Researcher: The target is a four-helix bundle copper-binding protein from Bacteroidota.

Target sequence: MNREACIEACLACVKTCEACVTNCVTKSGHEMDRTKCIQLCRDCAEVCTTCARLCARDSDFALDMCRMCAEVCKACAEECEKHATHGDEVCARCAEACQYCAEVCENMAVAA

Starting binder: MSPSEEALAKFRKLADKFMKATRALRKGDDPDNAEALREYIRASREILEYEPEVLEFVERQEREAAQ

Co-folded model of the target and the binder:
């Protein structure tokens, strides 16, 4: 049950984070520095991909991966929220998905 | 230490370093502090470069368990 929710949340996070990377690269440069947002979204997508795969495979590494995933998703959500408050809807969706993914992954890690 | 225990221990060390660097980046008392970002990028590179080895190890365990 928890692993299925974790997998679904991680895959949704991958989708929104990849969209957010492109969005931030397109808007990067002059008015707002998006370096942290780009870096965190790229890492979040990679970490969430591996997390979903390990959870689906019932791996011994899954819980440790969930701890990593929760931490980077929290950081990503906070960074994306900064841009969301300035009207960036792509970042708003990414922040929402990352916040939910962090909660799901954290619940997985604590239950262990 | 078995190969499984060694792989997990290495993963945990890199993951702990990554999580510590991520938390430091989040706290950002100085948003222009390049040191925190540089440490985050270094820690992230180390763990993400190791992930393919983790997946390869998991596949080997599955093959051995299927015998």

Modeller: Every structure and binding outcome here is computed, and nothing is measured.

Researcher: What does Ile41 to Asn do, in the binder's second helix?

Modeller: It is predicted to boost binding and is kept. Ile41 rests against the target's Gln39, while Asn41 only grazes it. A polar amide may suit that polar neighbour better, though no new contact explains the gain.

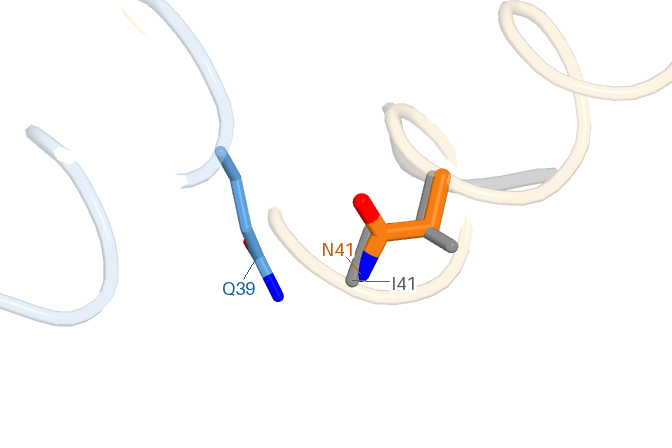
Ile41 to Asn beside target Gln39, with the old side chain gray, the new one orange and target residues blue. These views use one predicted model apiece and draw its polar contacts as dashes; the discussion ignores those that don't recur across predictions.

Researcher: And Met19 to Ala, in the first helix?

Modeller: That is expected to hurt badly, so Met19 stays. Methionine lies across the target's Arg67, Met68 and Glu71, and with alanine the binder cannot be placed reliably. A methyl group is probably too short to cover that surface.

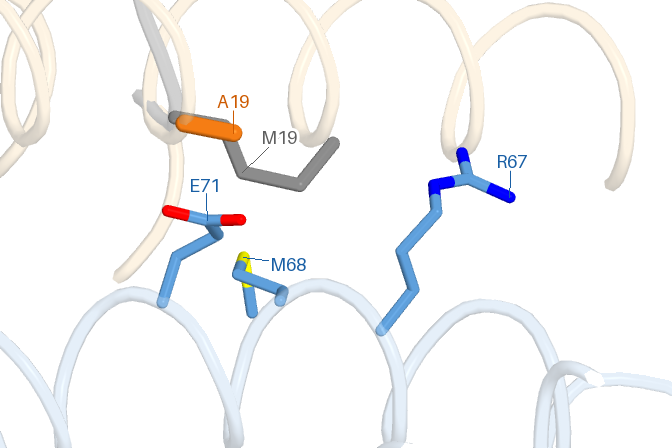
Met19 to Ala, with target Arg67, Met68 and Glu71.

Researcher: What about Leu37 to Gln, in the second helix?

Modeller: It is predicted to strengthen binding and carries forward. Leucine hardly reaches target Gln39, whereas glutamine hydrogen-bonds to it. The binder's Asn41 now bonds to Gln39 too, and Tyr40 settles against it. This network plausibly outweighs a lost hydrogen bond between binder Ser44 and target Asp43.

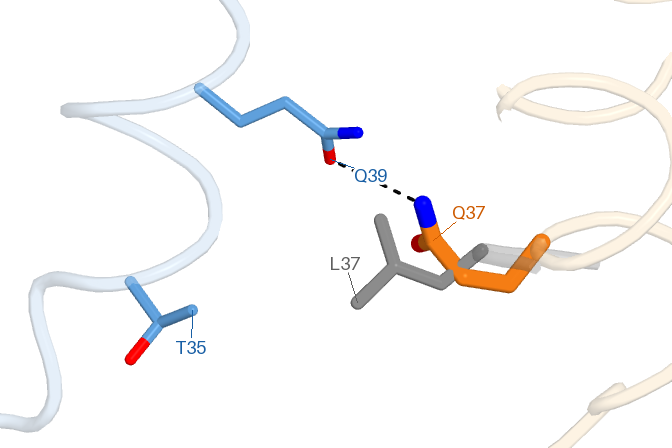
Leu37 to Gln, with target Thr35 and Gln39.

Researcher: How does Asn33 to Glu fare, in the binder's loop?

Modeller: Predicted binding is essentially unchanged, and Asn33 remains. Neither side chain has a lasting contact with the target, so the added charge has no evident partner there.

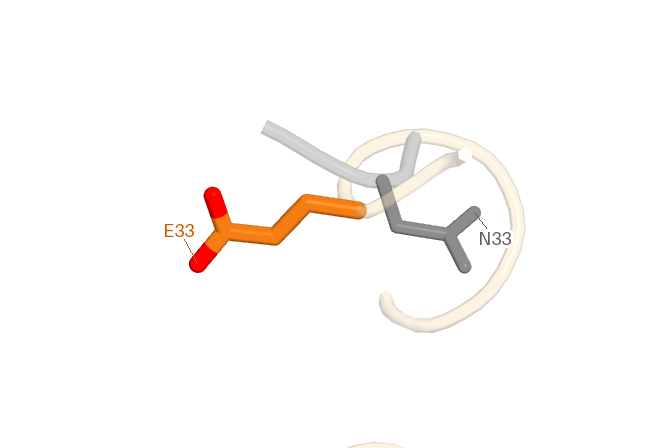
Asn33 to Glu, with no target residue near enough to draw.

Researcher: Suppose a candidate combines Glu51 to Asn and Glu59 to Ala, both in the second helix.

Modeller: The pair is predicted to diminish binding and is dropped. Position 51 gives up its hydrogen bond and packing with target Thr50, and position 59 its salt bridge to target Arg57. Nearby, binder Leu55 shifts from the target's Arg53 to Phe61, while binder Val54 and Val58 lose some packing. Either edit could be responsible.

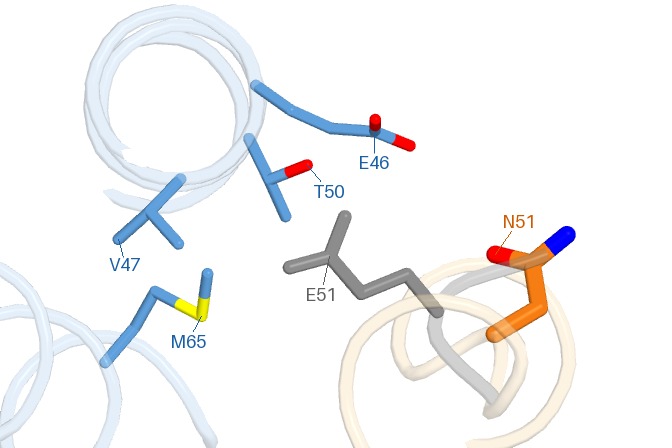
Glu51 to Asn, with target Glu46, Val47, Thr50 and Met65.

Researcher: What happens with Gln37 to Phe?

Modeller: Expected binding is level with the best design so far, which keeps Gln37. The ring lies against the target's Thr35, Lys36 and Gln39, but Gln39 loses its hydrogen bonds from binder positions 37 and 41. Added packing seems to offset the lost polar network.

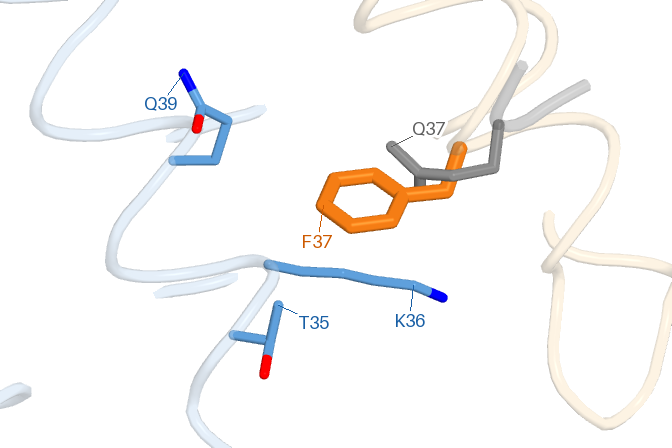
Gln37 to Phe, with target Thr35, Lys36 and Gln39.

Researcher: And Ser44 to Ala, further along that helix?

Modeller: No real change in binding is predicted, so serine stays. Both residues merely brush target Asp43. Serine's hydrogen bond is already gone, which may be why its hydroxyl is dispensable.

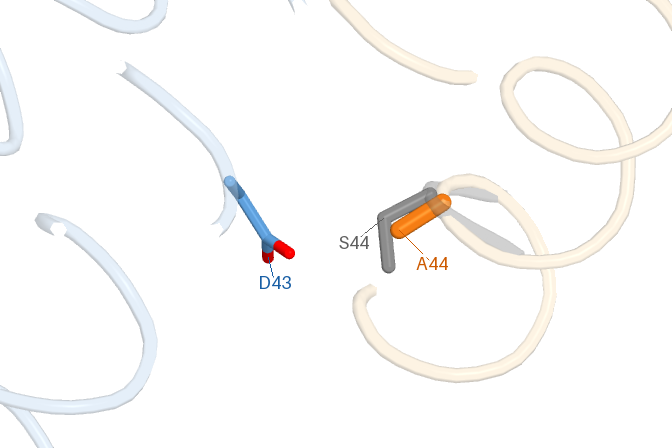
Ser44 to Ala, with target Asp43.

Researcher: What does Leu8 to Met do, in the first helix?

Modeller: It is expected neither to help nor to hurt, and is not adopted here. Methionine keeps leucine's contact with target Phe61 and also reaches Asp60 in a target loop, but that extra touch appears to add little.

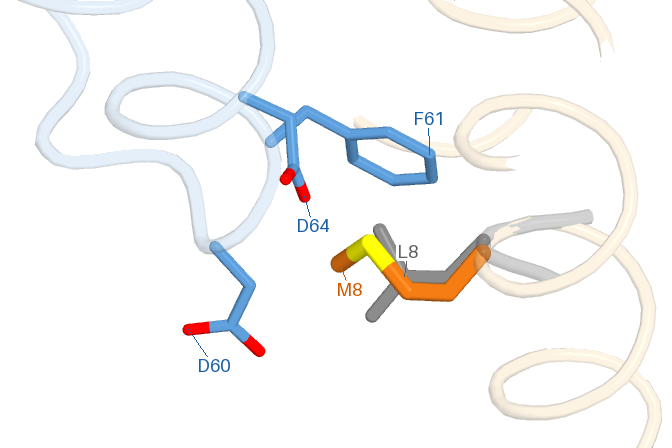
Leu8 to Met, with target Asp60, Phe61 and Asp64.

Researcher: How about Met19 to Trp, together with Leu48 to Phe, Leu55 to Val and Glu62 to Tyr in the second helix?

Modeller: This candidate is predicted to weaken binding greatly and is discarded. Beforehand, Met19 covers the patch around target Met68, Leu48 skims the target's Asp43, Glu46 and Val47, Leu55 leans on target Arg53, and Glu62 pairs with target Arg57. Afterwards, no dependable bound arrangement emerges. Bulky rings may crowd the interface, and tyrosine cannot keep the salt bridge, but no single edit can be blamed.

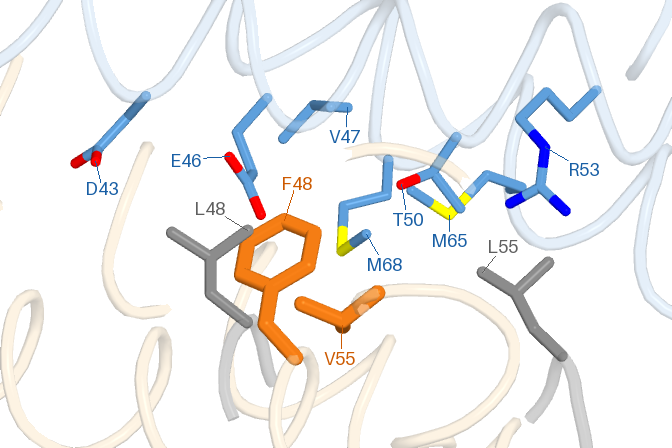
Leu48 to Phe and Leu55 to Val, with target residues including Asp43, Glu46, Val47 and Arg53.

Researcher: What comes of Glu51 to Met?

Modeller: It is expected to help and joins the best design so far. Glutamate hydrogen-bonds to target Thr50. Methionine gives up that bond but packs against the target's Glu46, Thr50 and Met65. A long, nonpolar chain probably fills this site better, and it avoids putting a negative charge near Glu46.

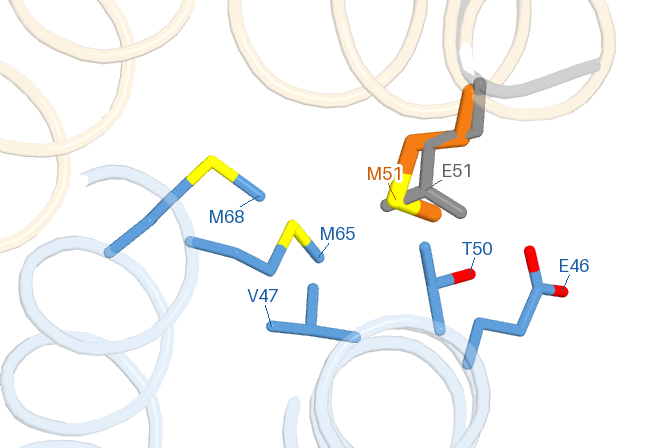
Glu51 to Met, with target residues including Glu46, Thr50 and Met65.

Researcher: And Leu25 to Lys, late in the first helix, with Leu55 to Gln?

Modeller: Together they are predicted to diminish binding sharply, so both leucines stay. Lys25 keeps the packing against target Lys36, adds a backbone hydrogen bond to it and reaches target Leu40. Gln55 trades packing on the target's Arg53 and Leu54 for a hydrogen bond to Arg57. The binder's Tyr40 and Val58 also lose packing against target Asp43 and Ser59, respectively. Lost packing, or one lysine beside another, may outweigh the new bonds.

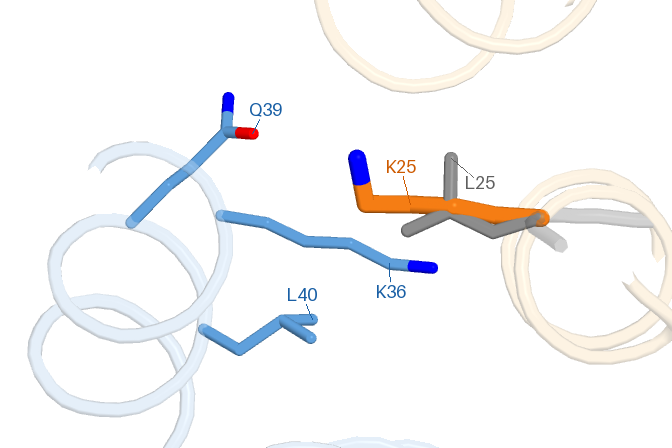
Leu25 to Lys, with target Lys36, Gln39 and Leu40.

Researcher: What about Pro3 to Ala, where the first helix begins?

Modeller: Modelled binding hardly moves, and proline is retained. Neither residue engages the target steadily.

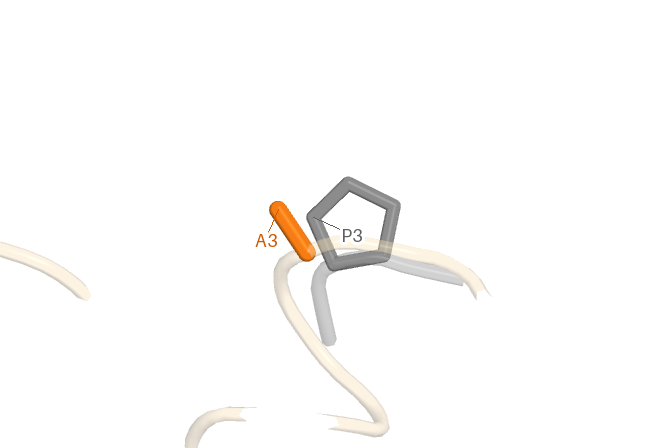
Pro3 to Ala, with no target residue close enough to show.

Researcher: How do Ser4 to His and Leu8 to Met do together?

Modeller: They are predicted to boost binding, and both are kept. Ser4 has no stable partner, whereas His4 lies against target Asp60 and hydrogen-bonds to it. Met8 again touches the target's Asp60 and Phe61. Since Leu8 to Met alone is neutral in an earlier candidate, histidine is the likelier contributor, though the two may cooperate.

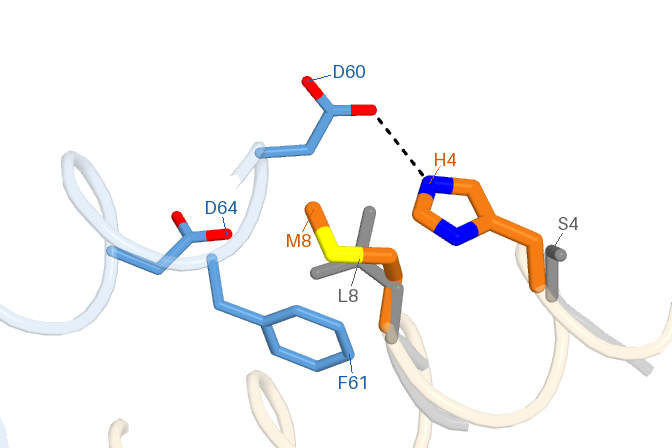
Ser4 to His and Leu8 to Met, with target Asp60, Phe61 and Asp64.

Researcher: What does Ile47 to Tyr do, in the second helix?

Modeller: It is expected to hurt severely, and Ile47 stays. Isoleucine sits against target Met68, and tyrosine reaches Met65 as well. However, binder Ala15 loses its contact with Met68, and binder Met51 loses target Glu46. The larger ring may be displacing its neighbours in a tight space.

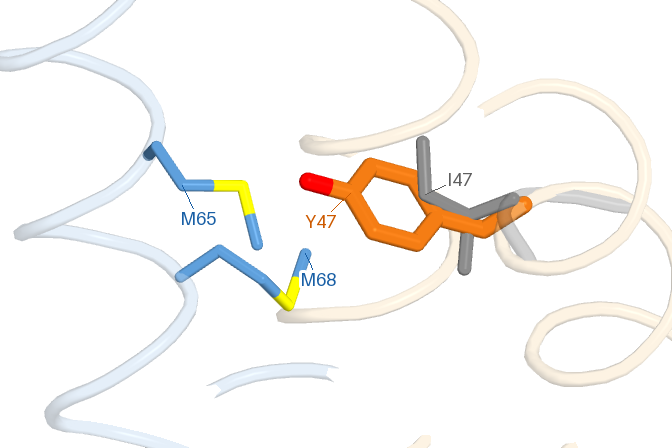
Ile47 to Tyr, with target Met65 and Met68.

Researcher: And Gln37 to Phe, now on the best design so far?

Modeller: Predicted binding is again about the same, so glutamine remains. The ring covers the target's Thr35, Lys36 and Gln39 at the cost of the hydrogen bonds to Gln39. Binder Ser44 regains its bond to target Asp43, among other shifts, with no apparent net benefit.

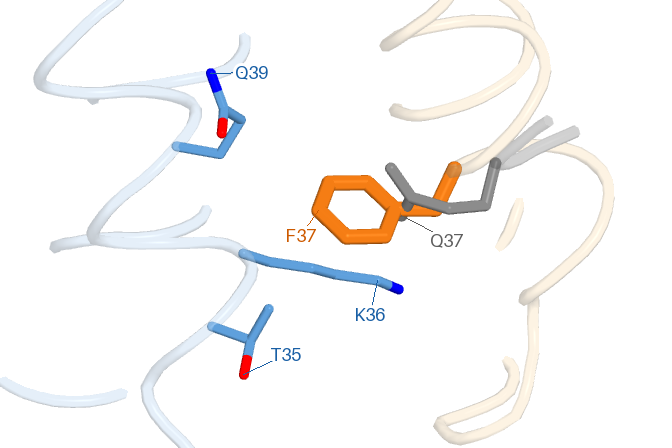
Gln37 to Phe, beside target Thr35, Lys36 and Gln39.

Researcher: What about Ala7 to Tyr and Ala15 to Ser in the first helix, plus Arg42 to Glu and Glu64 to Arg in the second?

Modeller: The set is predicted to strengthen binding and is kept. Ala7 scarcely reaches target Phe61, while Tyr7 packs against it. Ser15 retains alanine's contact with target Met68, and binder positions 42 and 64 have no steady target contact before or after. His4 and Met8 lose their packing on target Asp60, though the histidine's hydrogen bond survives. The aromatic contact is a plausible cause, but no candidate isolates it.

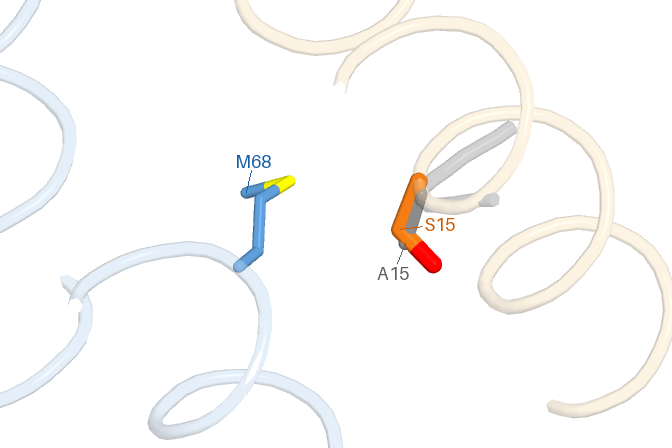
Ala15 to Ser, with target Met68.

Researcher: Which design is best overall?

Modeller: That last candidate, which has a confidently modelled interface and is predicted to bind far better than the start. It carries Ser4 to His, Ala7 to Tyr, Leu8 to Met, Ala15 to Ser, Leu37 to Gln, Ile41 to Asn, Arg42 to Glu, Glu51 to Met and Glu64 to Arg.

Final binder: MSPHEEYMAKFRKLSDKFMKATRALRKGDDPDNAEAQREYNEASREILEYMPEVLEFVERQERRAAQ

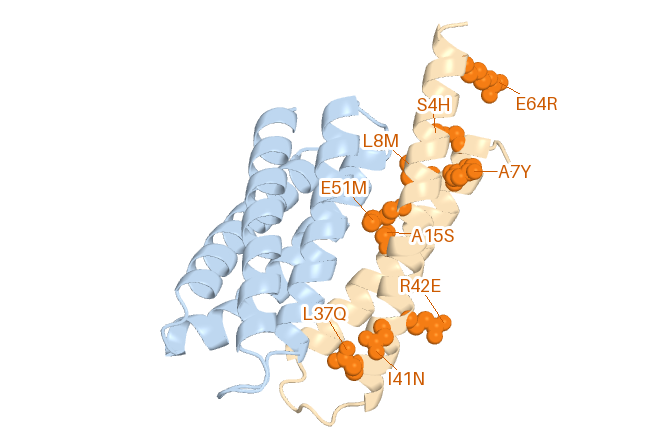
The final complex, with the target pale blue, the binder pale orange and side chains that differ from the start as orange spheres.

Researcher: So what does this target want from a binder?

Modeller: The predictions favor a close-fitting, mostly nonpolar centre. The binder's Tyr7, Met8, Phe11, Val54, Phe57 and Val58 surround target Phe61. Its Phe18, Met19 and Ile47 cover target Met68, and its Met51 reaches target Thr50 and Met65. Long, flexible side chains suit positions 19 and 51, and a compact one suits 47.

Around that centre, they favor polar partners: His4 for target Asp60, Tyr40 for target Asp43, and amides at 37 and 41 for target Gln39, although phenylalanine does about as well at 37. Salt bridges join binder Arg12, Arg23 and Arg26 to the target's Asp64, Glu71 and Glu78, and binder Asp29 and Glu62 to its Lys82 and Arg57, though none is tested alone.

They disfavor shrinking Met19 to alanine and enlarging Ile47 to tyrosine. They also disfavor the combinations that add several bulky rings, make both Leu25 and Leu55 polar, or strip the contacts from positions 51 and 59 together.